Interviewer: The target is a BetI-type transcriptional repressor C-terminal domain-containing protein from Actinomycetes: MAAILDVLDALSRDAADPSASGMLVELLRRVGDDEELVAVVERTTSVLRKGLAELISRGITGGSIDPDLDATEAATWLLAVVDATYLNARPGHSPHIELHRTVLGYLSPPRAPREEDHG

The starting nanobody, numbered sequentially along its chain, is: QVQLQESGGGLVQAGDSLRLSCAASGRTDILNVMGWFRQAPGKEREFVAGIILGNGNTHYADFVKGRFTISRDNVKNTVYLQMNSLKPEDTAVYYCAAGVFYALFYSEENYVYWGQGTQVTVSS

Structure prediction before any mutation:
């Protein structure tokens, strides 16, 4: 769990920068027109997804992560959450707390059902 | 297709300074981040410093903060690593690296393009 959060913190570090959303939008615009850039982005994204999926798989095996998750799909979703921190950036407002809450809530094993004592 | 060429390595005494350069050529327009990693004999390669090319934001590993400075010249497609107060522990091959994502300074996996490395040796 801690290694996953460290990676996601590193990925989102510059989301509070005033230029963050503009730099991401420009990257996305260029991907549509540039086959070489598409290939590099896809390669980089695949490597990152595999690294996160490995960390998630270890957490599943160790009992700290929900065993019903598919590690690759979960990694893909977490990378999308990071992208959202850039697209919805508010200058001077770190997404750190809400990112951690989102990620921990998503990855944690399901809580056991609660029973009420009164009827 | 991007090529990175490091220069400026060498043998120096403890306390000396060196300035490393990394020139990028080819499709440099796709690069958004450049950085420096180092690998000492028998150790894993580790992050030293990184810079976002679009806004100039810099990041440093804890062990080099205050002694090393990364900078860029976007016209020349070159980044520099100014290394001051060098210690024998800084002895390593220094690699320039470049990638397309803004936010992955510490992760080798972000860096798609790598130089061949330049040796820095600091004698006591």
């Amino acid at each position: 769990m801690a290694a996953i959060l460290d990676v996601l913190d590193a990925l989102s570090r510059d989301a509070a920068d005033p230029s963050a959303s503009g730099m991401l939008v420009e990257l996305l615009r260029r991907v549509g027109d540039d086959e070489e850039l598409v290939a590099v982005v896809e390669r980089t994204t695949s490597v990152l997804r595999k690294g996160l999926a490995e960390l998630i798989s270890r957490g599943i095996t160790g009992g700290s992560i929900d065993p019903d998750l598919d590690a690759t799909e979960a990694a893909t979703w977490l990378l999308a959450v990071v992208d959202a921190t850039y697209l919805n950036a508010r200058p001077g407002h770190s997404p750190h707390i809400e990112l951690h809450r989102t990620v921990l809530g998503y990855l944690s094993p399901p809580r056991a059902p609660r029973e009420e004592d009164h009827g | 297709q991007v090529q990175l060429q490091e220069s400026g390595g060498g043998l120096v005494q403890a306390g000396d300074s060196l300035r490393l350069s990394c020139a990028a050529s080819g499709r440099t327009d796709i690069l958004n981040v450049m950085g420096w990693f180092r690998q000492a004999p028998g150790k894993e390669r580790e992050f030293v410093a990184g810079i976002i090319l679009g806004n100039g934001n810099t990041h440093y590993a804890d062990f080099v903060k205050g002694r090393f400075t990364i900078s860029r010249d976007n016209v020349k497609n070159t980044v520099y690593l100014q290394m001051n107060s060098l210690k024998p522990e800084d002895t390593a091959v220094y690699y320039c690296a470049a990638g397309v994502f803004y936010a992955l300074f510490y992760s080798e996996e972000n860096y798609v393009y790598w130089g061949q490395g330049t040796q820095v040796t600091v004698s006591s």

Designer: All structures and outcomes here are computed predictions, not measurements.

Interviewer: What happens with G54A and N57L in CDR2, plus F101L in CDR3?

Designer: Predicted binding is about the same, so the starting design remains the current lead. Position 54 still only grazes the target's M23, and L57 replaces a hydrogen bond to its D17 with simple contact. The smaller L101 keeps the target's T44 but loses L27 and V41. These losses don't explain the unchanged result.

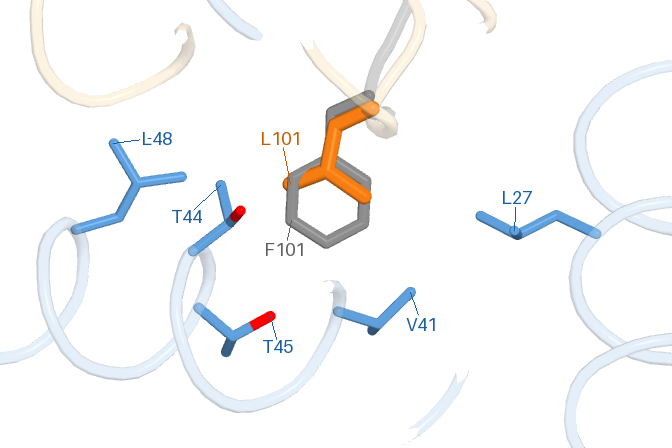
F101L near target L27, V41 and T44, with the old side chain gray, the new one orange and target residues blue. Throughout, dashed lines are the polar contacts of just the one model drawn; only those that persist from model to model count as bonds in the text.

Interviewer: And R27H in CDR1, with Y102R and L104F in CDR3?

Designer: Predicted binding is weaker, with no reliable pose. In the lead, R27 forms salt bridges with the target's D34 and E36, which a mostly neutral histidine would probably lose. Y102 and L104 meet hydrophobic target residues (M23, and L11 and L48, respectively), where charge or bulk may fit poorly. Any of the substitutions could be responsible.

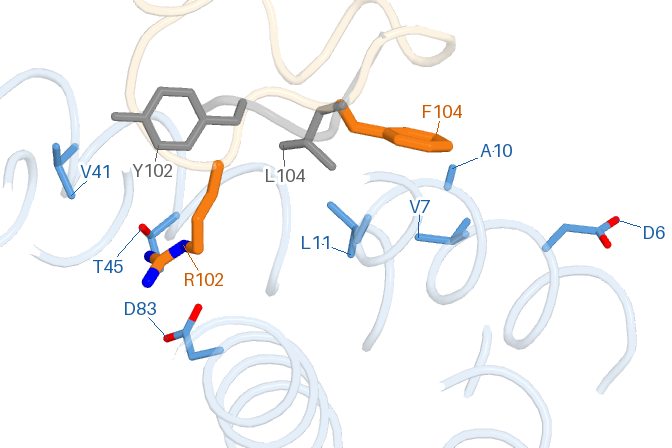
Y102R and L104F overlaid on the earlier pose, near target L11, V41 and D83.

Interviewer: What does I30S do alone?

Designer: It makes predicted binding much weaker. This CDR1 isoleucine rests against the target's L37. The new pose is uncertain, but small, polar serine presumably cannot replace that hydrophobic contact.

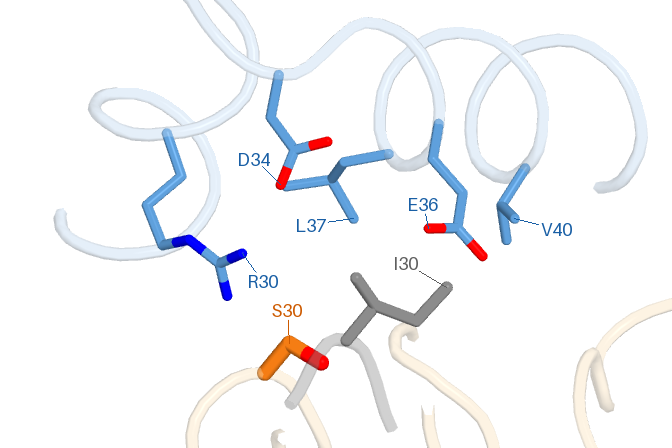
I30S beside target E36, L37 and V40.

Interviewer: How about D29E, G54S and Y106F?

Designer: Predicted binding weakens, and the placement is unreliable. The lead's D29, in CDR1, makes a salt bridge and a backbone hydrogen bond with the target's R30; glutamate keeps the charge but reaches farther. Phenylalanine lacks the hydroxyl of Y106, which hydrogen-bonds to the target's R13, while G54 has little contact to lose. The effects can't be separated.

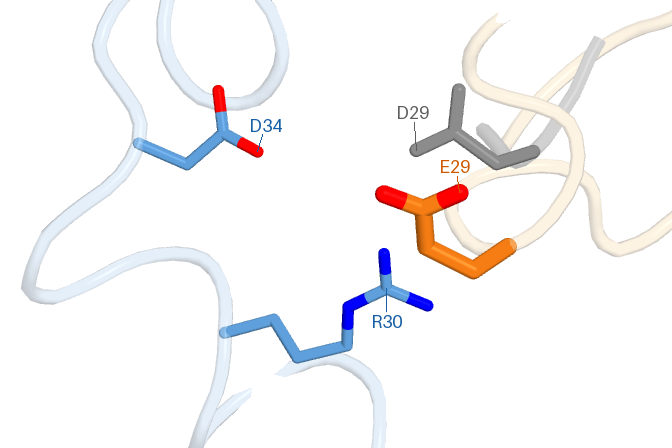
D29E beside target R30 and D34.

Interviewer: What about E109Y in CDR3?

Designer: Predicted binding is essentially unchanged, and we keep the starting design. Tyrosine lies against the target's V47 as glutamate does, and the binder's F105 picks up the target's R13. The charge at 109 seems dispensable.

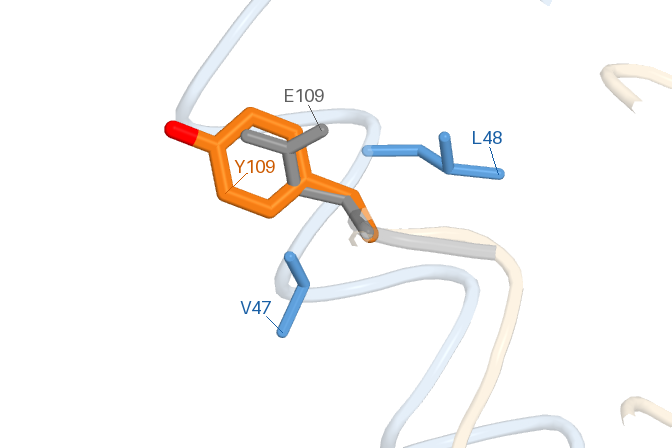
E109Y near target V47 and L48.

Interviewer: And A103M, E109D and V112A, all in CDR3?

Designer: Predicted binding is stronger, making this the current lead. M103 meets the target's L11 and Y86 as alanine does, and its longer hydrophobic side chain may fill that space better. D109 retains the target's V47. A112 loosens contact with the target's V40 and R43, and the binder's L104 loses L48, so the contacts don't clearly explain the gain.

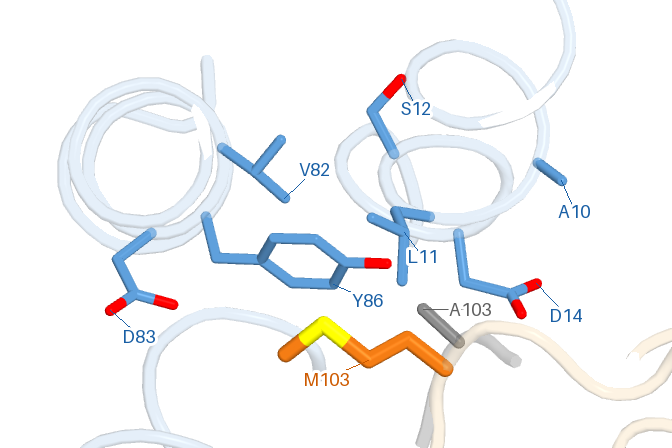
A103M among target L11, V82, D83 and Y86.

Interviewer: What follows from I30P?

Designer: Much weaker predicted binding, without a dependable pose. Proline is nonpolar, but it is shorter than isoleucine and constrains the backbone. Together with serine, it suggests that the target's L37 needs a hydrophobic partner with enough reach.

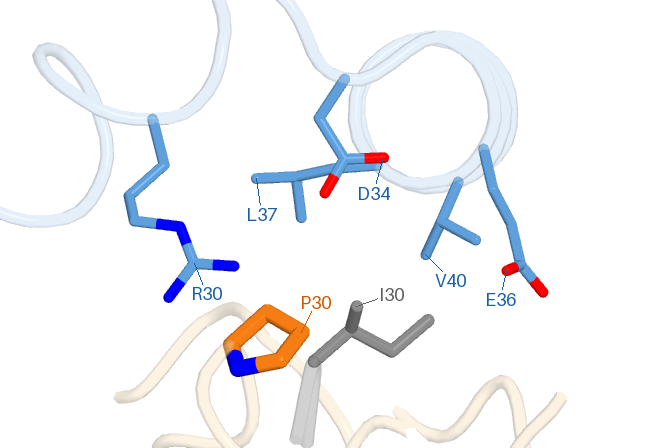
I30P beside target E36, L37 and V40.

Interviewer: How does a design with F101R and Y106G fare?

Designer: Its predicted binding is stronger, and it becomes the current lead. F101 lies against the target's L27, V41 and T44; arginine instead hydrogen-bonds to T45 and forms a salt bridge with D83. G106 gives up the target's R13, while the binder's Y102 gains a hydrogen bond to D83 and its F105 reaches the target's V7. Satisfying those polar groups plausibly helps, though neither substitution is tested alone.

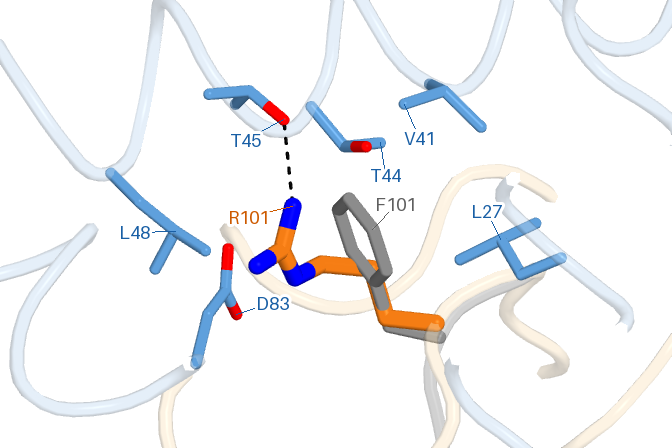
F101R near target V41, T44, T45 and D83.

Interviewer: What about V100A, Y102W, D109Y and A112I in the same loop?

Designer: Predicted binding is weaker. Of the target's L37, V40 and V41, all touched by V100, alanine keeps only V40. W102 preserves tyrosine's hydrophobic contacts but loses the bond to the target's D83. Y109 retains the target's V47, and I112 sits more closely against V40, R43 and T44. The losses may outweigh that closer fit.

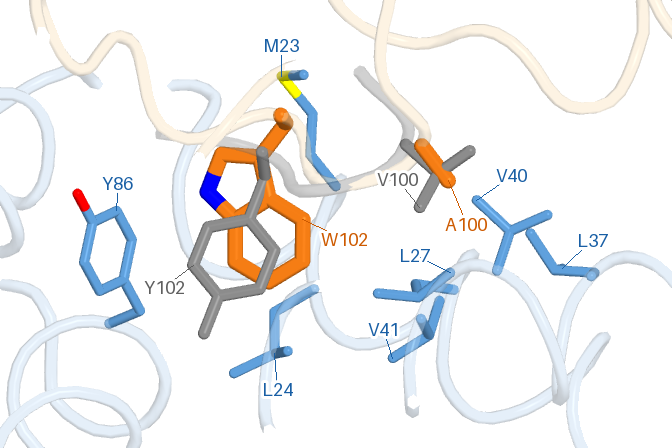
Y102W and V100A near target M23, L27, L37, V40 and Y86.

Interviewer: And V100I, N110R and A112T?

Designer: Predicted binding becomes far weaker, and no trustworthy pose emerges. The lead's V100 sits against a hydrophobic target helix that isoleucine might crowd. N110 only brushes the target's L48, and A112 its V40, R43 and T44, so a new positive charge near R43 might also hurt. Both explanations are tentative.

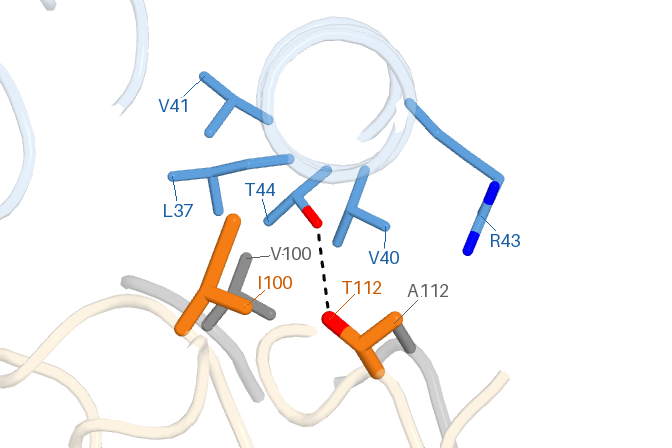
V100I and A112T near target L37, V40, V41, R43 and T44.

Interviewer: What comes of V100P, Y102G, L104G and F105L?

Designer: Stronger predicted binding, so all of them enter the current lead. P100 keeps the target's V40 and V41 and trades L37 for T44. G102 gives up the bond to the target's D83 and most hydrophobic contact, G104 loses a backbone bond to its R13, and L105 leaves the patch around its L11 to graze D14. Contacts don't explain this gain; proline and the glycines may let CDR3 adopt a better-fitting shape.

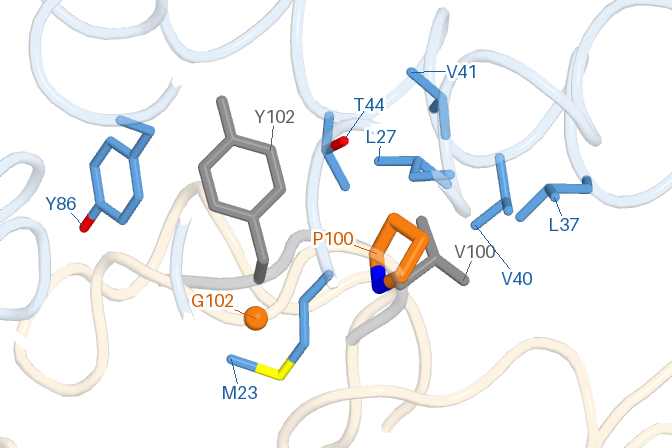
V100P and Y102G near target M23, V40, V41, T44 and Y86.

Interviewer: How about R27Q, M103L, G104V and S107Y?

Designer: Predicted binding is much weaker, with the pose in doubt. Neutral glutamine cannot make R27's salt bridges to the target's D34 and E36. L103 reshapes the side chain facing its Y86, while V104 and Y107 add bulk where small residues skim its L11. Lost charge or crowding could account for it.

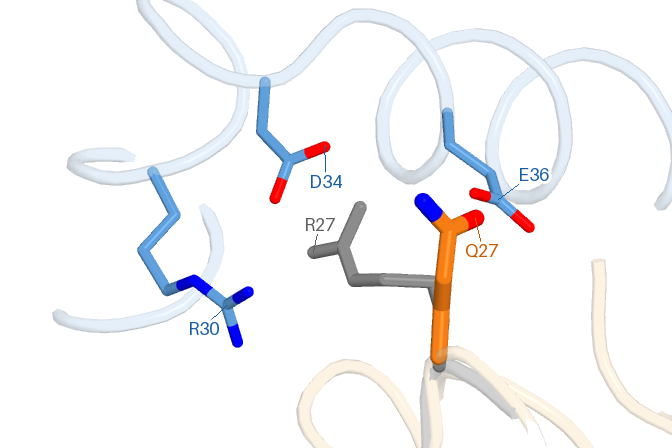
R27Q overlaid on the earlier pose, beside target R30, D34 and E36.

Interviewer: What does S107T do by itself?

Designer: It strengthens predicted binding and gives us a new current lead. Serine only brushes the target's L11 and L48, whereas threonine settles against L11. Its extra methyl group probably supplies that hydrophobic contact with little added bulk.

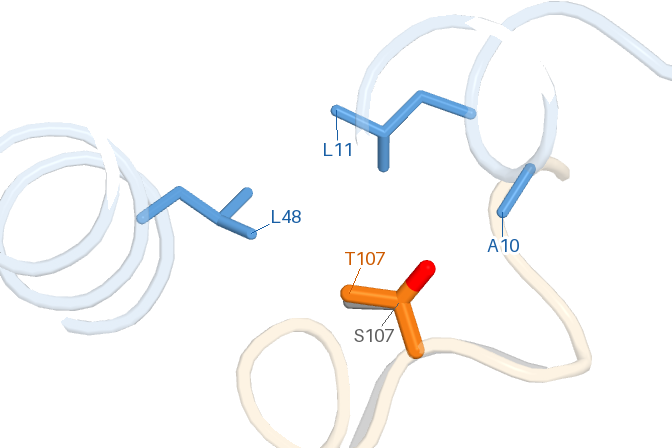
S107T near target A10, L11 and L48.

Interviewer: And L105R?

Designer: Predicted binding is far weaker. Where leucine grazes the target's D14, arginine forms a salt bridge, but it also sits near the target's positive R13. The binder's M103 gains contacts, yet in CDR2, I52 loses the target's D14, N55 its M23 and H59 its R13. Repulsion and a disturbed CDR2 seem to cost more than the bridge provides.

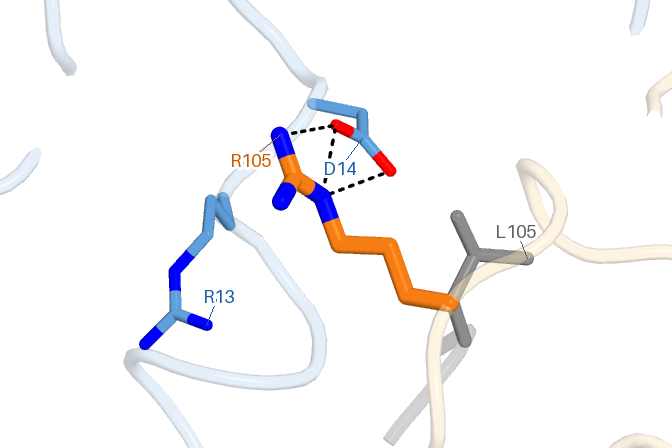
L105R beside target R13 and D14.

Interviewer: What about R27G, I30P, N57G and T107G?

Designer: This design has much weaker predicted binding and no convincing pose. The glycines remove side chains that engage the target: R27 at D34 and E36, N57 at D17, and T107 at L11. I30P, already damaging alone in an earlier lead, could be enough to explain it.

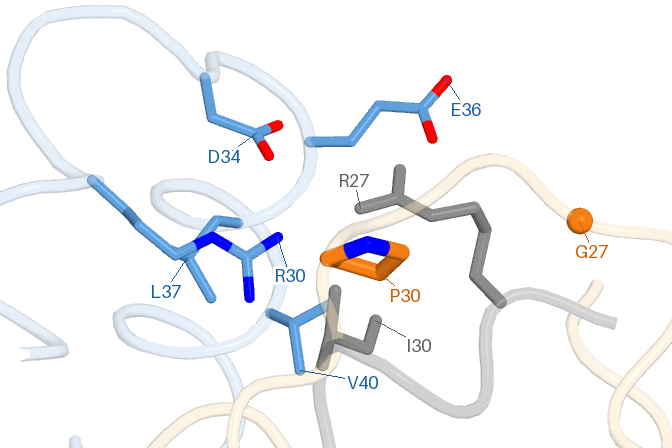
I30P and R27G near target R30, D34, E36 and L37.

Interviewer: And I52Y, G54E, P100A and Y113L?

Designer: Predicted binding ends up far weaker. Y52 keeps the target's D14 and M23 and adds a hydrogen bond to D14, but E54 only grazes M23, and the binder's N55 loses it. A100 keeps the target's V40 without V41 or T44, and L113 loses tyrosine's contact with V40. Despite some new contacts elsewhere, thinner coverage of that helix is a plausible cause.

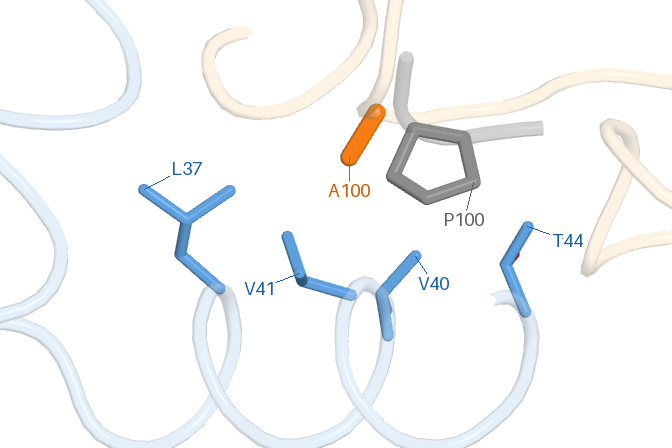
P100A near target L37, V40, V41 and T44.

Interviewer: Which design is best overall?

Designer: The lead that adds S107T. It carries V100P, F101R, Y102G, A103M, L104G, F105L, Y106G, S107T, E109D and V112A, all in CDR3. Its predicted binding is much stronger than the starting design's, with a confidently modelled interface.

Its sequence is: QVQLQESGGGLVQAGDSLRLSCAASGRTDILNVMGWFRQAPGKEREFVAGIILGNGNTHYADFVKGRFTISRDNVKNTVYLQMNSLKPEDTAVYYCAAGPRGMGLGTEDNYAYWGQGTQVTVSS

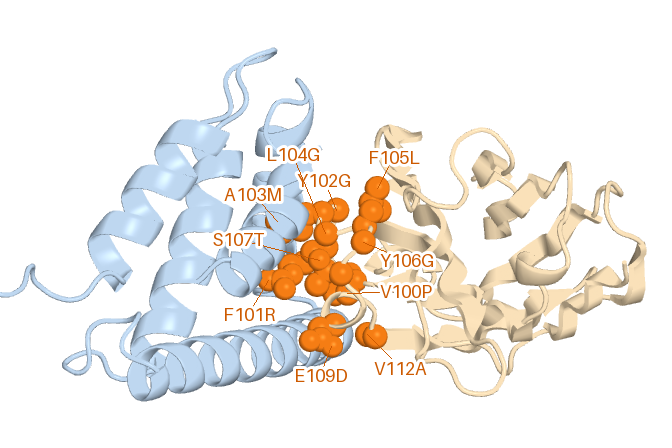
The whole final complex, with the target pale blue, the binder pale orange and side chains differing from the start as orange spheres.

Interviewer: What does this target want from a binder?

Designer: In CDR1, the predictions favor a sizeable hydrophobic residue, I30, against the target's L37, the requirement best supported by single substitutions. Beside it, the binder's positive R27 meets D34 and E36, and its negative D29 meets R30. In CDR2, I52 and N55 cover the target's M23, the asparagines at 55 and 57 hydrogen-bond around D17 and S19, and H59 rests against R13.

In CDR3, they favor compact P100 against the target's V40, V41 and T44, long polar R101 reaching T45, and hydrophobic M103 at Y86. R101's salt bridge to D83 is absent from the final model. T107 suits the target's L11, Y113 covers V40, and position 109 tolerates varied side chains at V47. Glycines at 102, 104 and 106 are accepted, though only tested alongside other substitutions.

The predictions argue against serine or proline at binder position 30 and arginine at 105. Less certainly, because these changes come in groups, they discourage removing the charge at 27 or shrinking 100 to alanine.